Student: What is the starting design, and how does it sit on its target?

Tutor: It is a nanobody against an archaeal iron transporter, FeoA, or possibly one domain of it. All structures and outcomes here are computed, and none is measured.

The target: MTMESPRSIDRDCSDDSSVGSSVPVAFLKKGEYGKVVNISGKREIKTYLEGLGFIRGTSVRIINNDSSGHILEVKGSRIAIDDGMAMKIMVSL

The starting nanobody: QVQLQESGGGLVQAGGSLRLSCAVSGIKVEHARIYWYRQAPGKQRELVAIIRGDGITAYADSAKGRFTISRDNTKNTVYLQMDNLKPEDTAVYYCNADYRNKDYWGQGTQVTVSS

Here is the predicted structure of the unmutated complex.
Amino acid sequence: MTMESPRSIDRDCSDDSSVGSSVPVAFLKKGEYGKVVNISGKREIKTYLEGLGFIRGTSVRIINNDSSGHILEVKGSRIAIDDGMAMKIMVSL
Amino acid sequence: QVQLQESGGGLVQAGGSLRLSCAVSGIKVEHARIYWYRQAPGKQRELVAIIRGDGITAYADSAKGRFTISRDNTKNTVYLQMDNLKPEDTAVYYCNADYRNKDYWGQGTQVTVSS
């Protein structure tokens, strides 16, 4: 592991609070990027999204983020997912 | 044309509450994604809360359970209710609107939480 996470609950205790801010990727703006923290939801959805490349630590960039859907760039590939899936991919800025 | 004006900041003792307001003109708040950010001295600006046009909200981990974002469409205003404030919440709080892939920022309002 490149980061020590357990005992440091501690967004509020130390300077690593920038690591503790996570939101669904659906809320990022066009052109922003974040790093995958986890995937919320049922095991089947987690497995599916991880299979697409949404694995902890992977950088994701927003290509399109509007009512027509979410187009994300992951390791150079563009992946279209619906809003429900985008709400389950948790990223840090 | 599009303008955002924050208000409601100030000095408050730890454990107290504040409600920030973001008055918006030039667009309807329900047609934009409205964000609250904060920036403490010497730190990067960080996301606090989001409300989408459809009303769905999300919060950064540091805000969950203590802060609530809400919207009043008739007043074209977005609010951030901040409860159980801690000294580490001291920062300038900024309102931001993402409308048609353009960013609009307010000037910020200072929140200072004393022990």

Numbering is sequential along each chain, with no antibody scheme. The binder's Arg33, Ile50, Arg52 and Ala58 gather around target Phe27, and Tyr35 hydrogen-bonds to that residue's backbone. Arg52 also forms a salt bridge with target Asp83, while the binder's CDR3 loop meets target Lys29 and Lys30.

Student: What does changing isoleucine 56 to leucine and aspartate 98 to tyrosine do?

Tutor: It gives a better predicted binder, which becomes the baseline. Position 56 in CDR2 only grazes the target either way. In CDR3, Tyr98 keeps the packing on target Lys29 and adds a hydrogen bond to the backbone of Lys30, the likelier source of the gain.

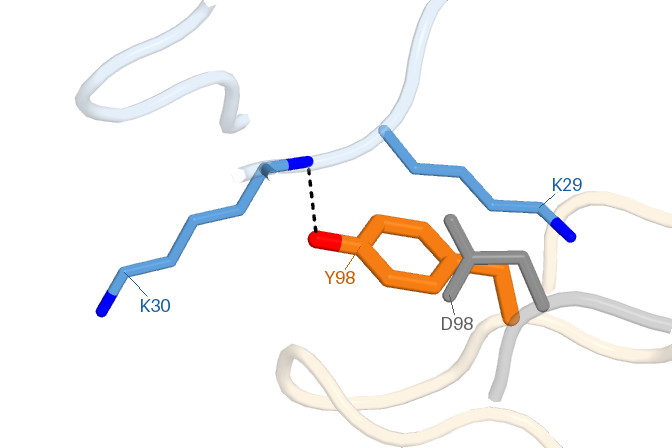
Aspartate 98 to tyrosine by target Lys29 and Lys30, with the old side chain gray, the new one orange and target residues blue. In every panel, a dashed line is a polar contact in that particular model; only those that persist from model to model count as bonds in the text.

Student: How about tyrosine 35 to tryptophan, isoleucine 50 to tryptophan and aspartate 103 to tyrosine?

Tutor: Predicted affinity falls sharply, and no reliable pose emerges. The bulky rings may crowd target Phe27 and Lys29, and Tyr103 lacks the charge for the salt bridge Asp103 makes with Lys29.

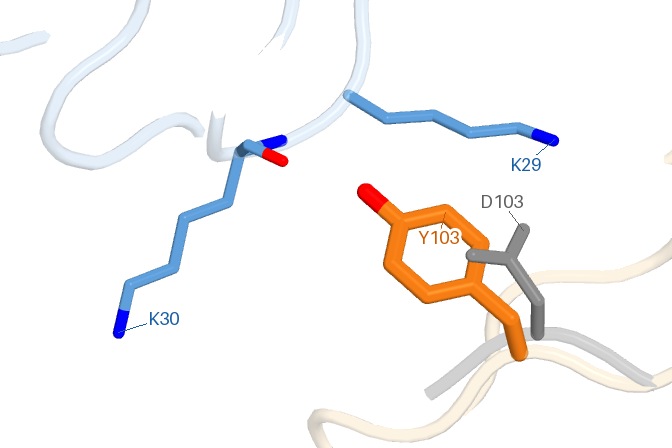
Aspartate 103 to tyrosine, overlaid on the earlier pose, near target Lys29 and Lys30.

Student: And tyrosine 35 to phenylalanine with leucine 56 to tyrosine?

Tutor: That is a large predicted loss, with no dependable placement. Phenylalanine lacks the hydroxyl that presumably bonds CDR1 to the backbone of target Phe27, though the larger residue at 56 could also be responsible.

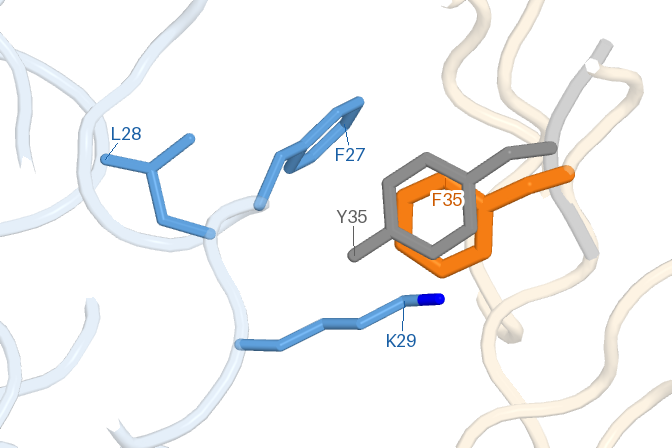
Tyrosine 35 to phenylalanine beside target Phe27, Leu28 and Lys29.

Student: What about arginine 33 to methionine, isoleucine 50 to phenylalanine and arginine 52 to serine?

Tutor: These are expected to hurt badly, and the pose is unresolved. In the baseline, Arg33 bonds to the backbone of target Ala26, Leu28 and Asn65, and Arg52 pairs with Asp83. Neither replacement can do the same, but the blame cannot be separated from the new ring at 50.

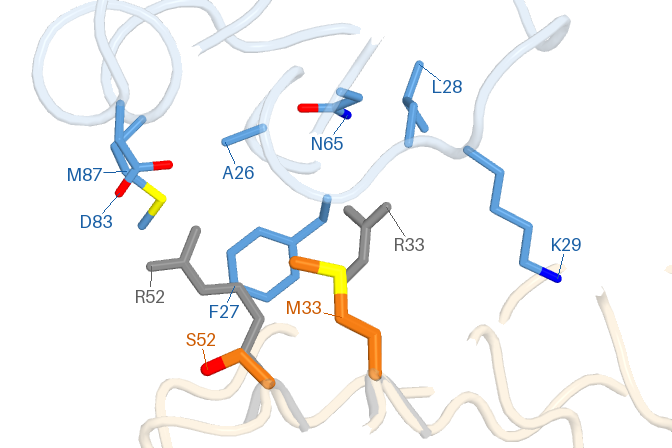
Arginine 33 to methionine and arginine 52 to serine, overlaid on the earlier pose, around target Phe27, Asn65 and Asp83.

Student: Suppose we change tyrosine 35 to arginine, isoleucine 50 to leucine and asparagine 96 to aspartate.

Tutor: The predicted effect is strongly negative, leaving no trustworthy pose. Asp96 could in principle pair with target Lys29, but Arg35 replaces a ring that packs on that lysine with a charge that may repel it.

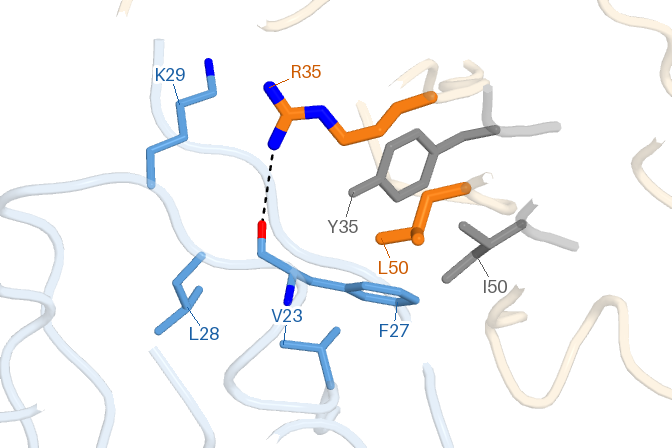
Tyrosine 35 to arginine and isoleucine 50 to leucine near target Val23, Phe27 and Lys29.

Student: What happens with threonine 57 to asparagine and asparagine 96 to arginine?

Tutor: The mutant is a far poorer predicted binder and cannot be placed with confidence. Thr57 hardly reaches the target, so suspicion falls on position 96, where a hydrogen-bond partner for target Lys29 becomes long and positively charged.

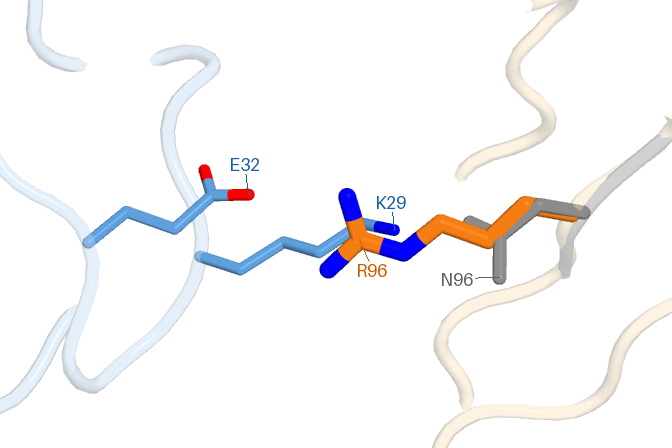
Asparagine 96 to arginine, overlaid on the earlier pose, near target Lys29 and Glu32.

Student: And isoleucine 50 to methionine, asparagine 96 to serine and aspartate 103 to glutamate?

Tutor: Predicted affinity falls. Met50 still rests on target Phe27, but the shorter Ser96 loses the bond to Lys29, and Glu103 keeps the salt bridge without the packing. The binder shifts, also losing Tyr98's hydrogen bond and Asp61's contact with target Gly20.

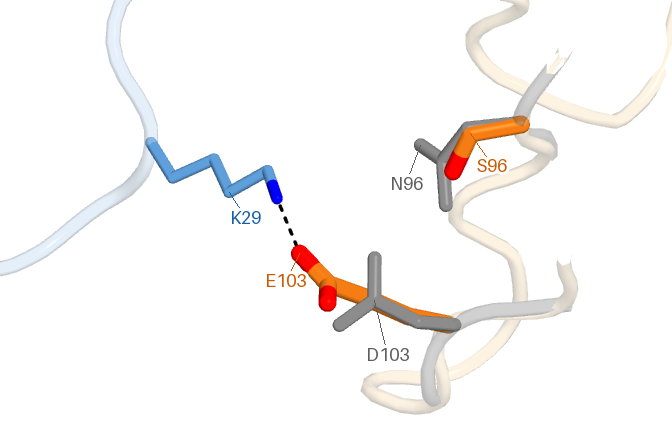
Aspartate 103 to glutamate and asparagine 96 to serine by target Lys29, with the old binder overlaid on the new pose.

Student: How do tyrosine 35 to histidine, arginine 52 to asparagine and leucine 56 to isoleucine fare?

Tutor: They bring a steep predicted loss and an uncertain pose. Ile56 is tolerated in the starting design, which points to the other changes. Histidine may not reach the backbone of target Phe27, and asparagine cannot form a salt bridge with Asp83.

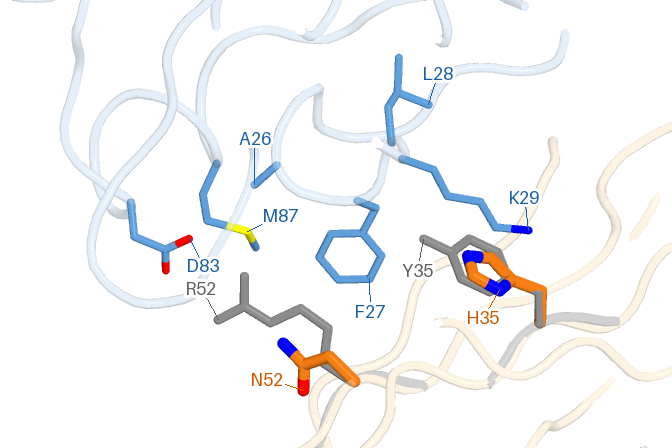
Arginine 52 to asparagine and tyrosine 35 to histidine, overlaid on the earlier pose, near target Phe27, Lys29 and Asp83.

Student: What of arginine 33 to asparagine, tyrosine 35 to glutamine and alanine 58 to valine?

Tutor: Predicted binding is much weaker, again without a credible pose. All these positions contact the target around Phe27. Glutamine can hydrogen-bond, but may lack tyrosine's reach and flat packing surface.

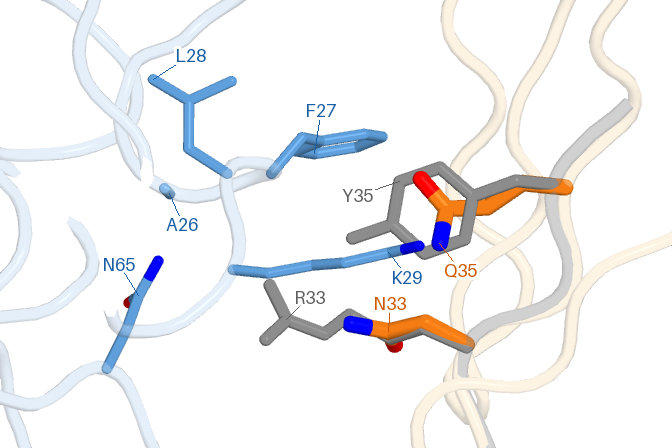
Arginine 33 to asparagine and tyrosine 35 to glutamine, overlaid on the earlier pose, near target Phe27, Lys29 and Asn65.

Student: And arginine 33 to methionine, threonine 57 to isoleucine and asparagine 101 to aspartate?

Tutor: These are expected to help, and the mutant becomes the baseline. Met33 trades backbone hydrogen bonds for nonpolar packing on target Phe27, so Arg33 is replaceable. Asp101 turns a glancing contact with target Lys30 into a salt bridge, while Ile57 stays peripheral. Either new interaction could explain the gain.

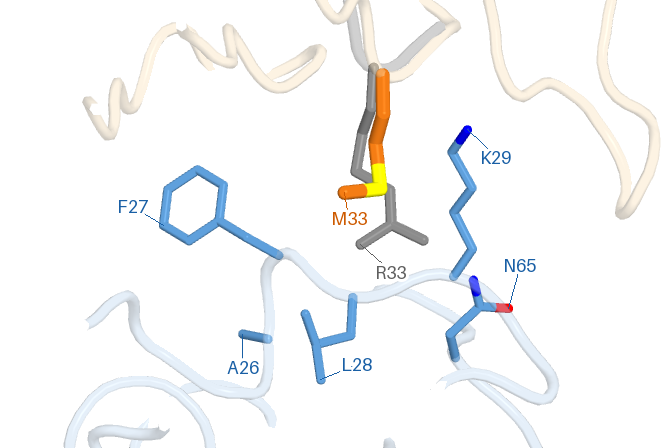
Arginine 33 to methionine among target Ala26, Phe27, Leu28 and Asn65.

Student: What about tyrosine 98 to leucine with aspartate 101 to proline?

Tutor: Predicted affinity drops steeply, and no convincing pose remains. Neither new side chain can replace the polar links to target Lys30, and proline may also distort CDR3.

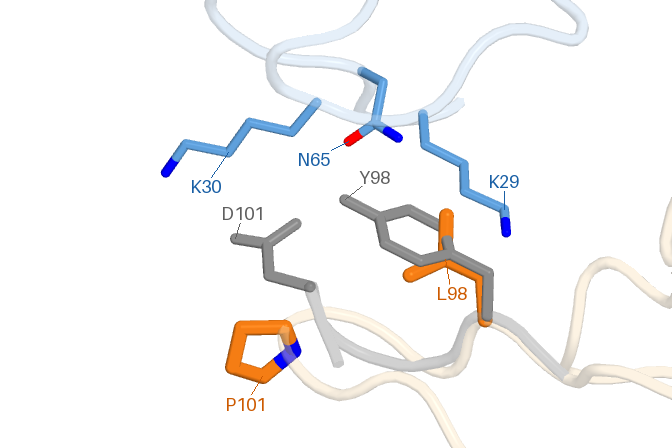
Tyrosine 98 to leucine and aspartate 101 to proline, overlaid on the earlier pose, near target Lys29 and Lys30.

Student: How about leucine 56 to lysine, alanine 58 to tryptophan and tyrosine 59 to glycine?

Tutor: The predicted effect is positive, making this the baseline. Ala58 touches only target Val23 and Phe27, whereas Trp58 spreads across Ser21, Ser22, Val23, Pro24 and Phe27 and hydrogen-bonds to the backbone of Ser22. That broad contact plausibly drives the gain. Lys56 packs on target Met87 as leucine does by this stage, and Gly59 gives up only a faint contact.

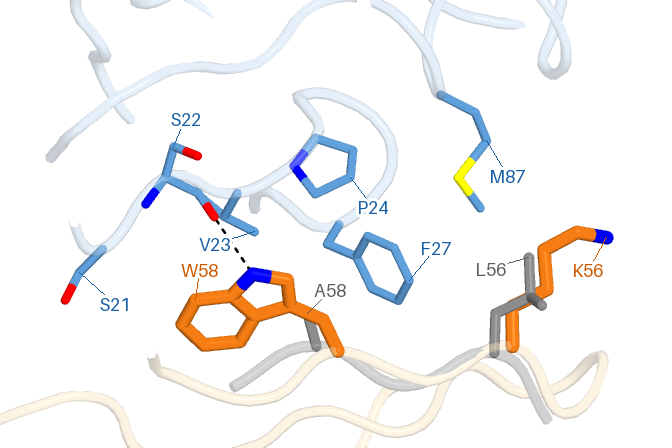
Alanine 58 to tryptophan and leucine 56 to lysine against target Ser21 to Pro24, Phe27 and Met87.

Student: And lysine 56 to isoleucine, isoleucine 57 to threonine and tryptophan 58 to alanine?

Tutor: This is a much poorer predicted binder. Positions 56 and 57 keep their contacts, but Ala58 reaches only target Phe27, which supports a role for the large ring. The pose moves, and Arg52 loses contacts it has in the baseline with target Met87 and the backbone of Ala26.

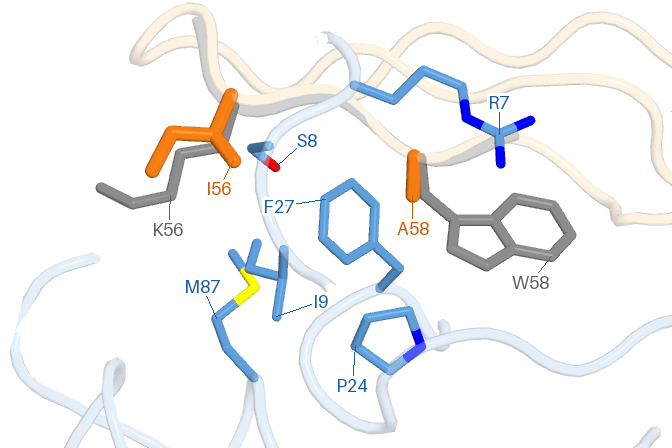
Tryptophan 58 to alanine and lysine 56 to isoleucine near target Pro24, Phe27 and Met87, with the old binder overlaid on the new pose.

Student: What follows from lysine 56 to arginine, asparagine 96 to aspartate and tyrosine 98 to isoleucine?

Tutor: A large predicted loss. Arg56 still packs on target Met87, Asp96 forms a salt bridge with Lys29, and the shifted pose adds contacts for Tyr35 and Asp101. Ile98 does lose the bond to the backbone of target Lys30, but the contacts do not explain so large a fall.

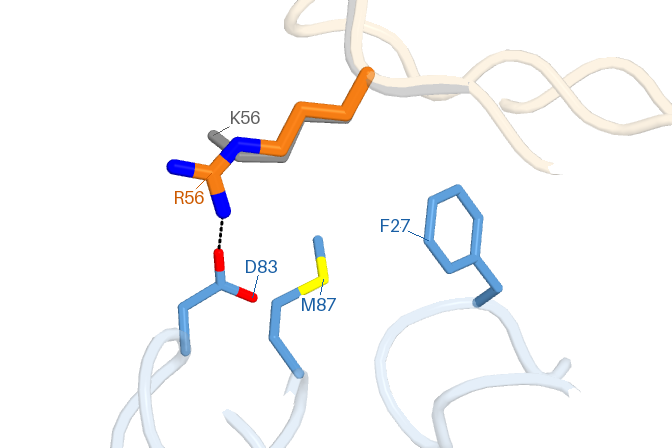
Lysine 56 to arginine near target Phe27, Asp83 and Met87, with the old binder overlaid on the new pose.

Student: And tyrosine 35 to glycine, arginine 52 to tyrosine and tryptophan 58 to phenylalanine?

Tutor: They are expected to hurt severely, and the binder finds no clear position. Glycine removes the side chain at 35, Tyr52 has no charge for target Asp83, and Phe58 lacks the ring NH that presumably bonds to Ser22.

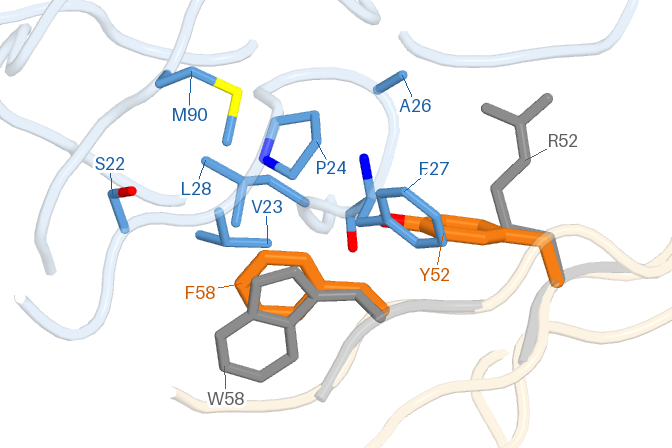
Tryptophan 58 to phenylalanine and arginine 52 to tyrosine, overlaid on the earlier pose, near target Ser22, Pro24 and Phe27.

Student: What about tyrosine 35 to glutamate with tryptophan 58 to valine?

Tutor: Predicted affinity plunges, with no reliable pose. Glutamate might attract target Lys29, but its charged side chain cannot donate a hydrogen bond to the backbone of Phe27. Valine is probably too small to cover what tryptophan does.

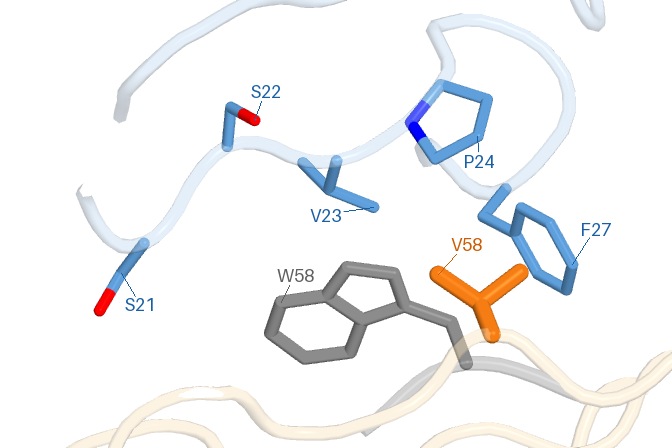
Tryptophan 58 to valine, overlaid on the earlier pose, by target Ser21 to Pro24 and Phe27.

Student: Which design comes out best?

Tutor: The baseline carrying Met33, Lys56, Ile57, Trp58, Gly59, Tyr98 and Asp101. It is a far better predicted binder than the start, with a confidently modelled interface.

Its sequence: QVQLQESGGGLVQAGGSLRLSCAVSGIKVEHAMIYWYRQAPGKQRELVAIIRGDGKIWGADSAKGRFTISRDNTKNTVYLQMDNLKPEDTAVYYCNAYYRDKDYWGQGTQVTVSS

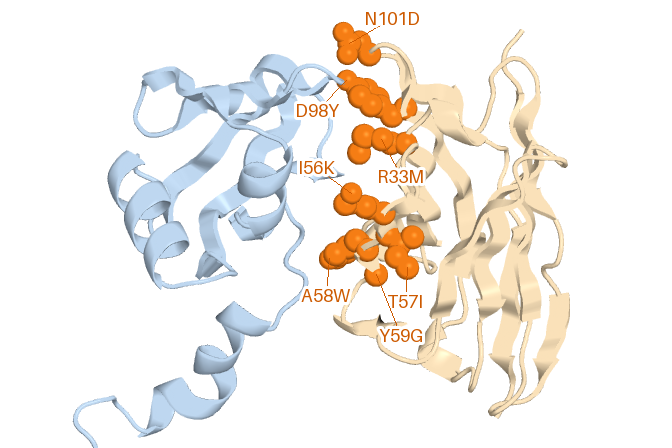
The final complex, with the target pale blue, the binder pale orange and side chains differing from the start as orange spheres.

Student: So what does this target want from a binder?

Tutor: The predictions favor nonpolar packing around target Phe27, from the binder's Met33, Ile50 and Trp58, with the tryptophan extending over the Ser21 to Pro24 loop. They favor Tyr35 as a ring that also donates a hydrogen bond, and Arg52 as a long positive partner for target Asp83. For target Lys29 and Lys30, they favor polar Asn96 and Tyr98 alongside acidic Asp101 and Asp103.

They disfavor shrinking Trp58, putting an aliphatic residue at 98, or placing positive charge beside the target's lysines. Every mutant replacing Tyr35, Ile50, Arg52 or Asn96 is a predicted loss, though each carries several changes, so no position's importance is established alone.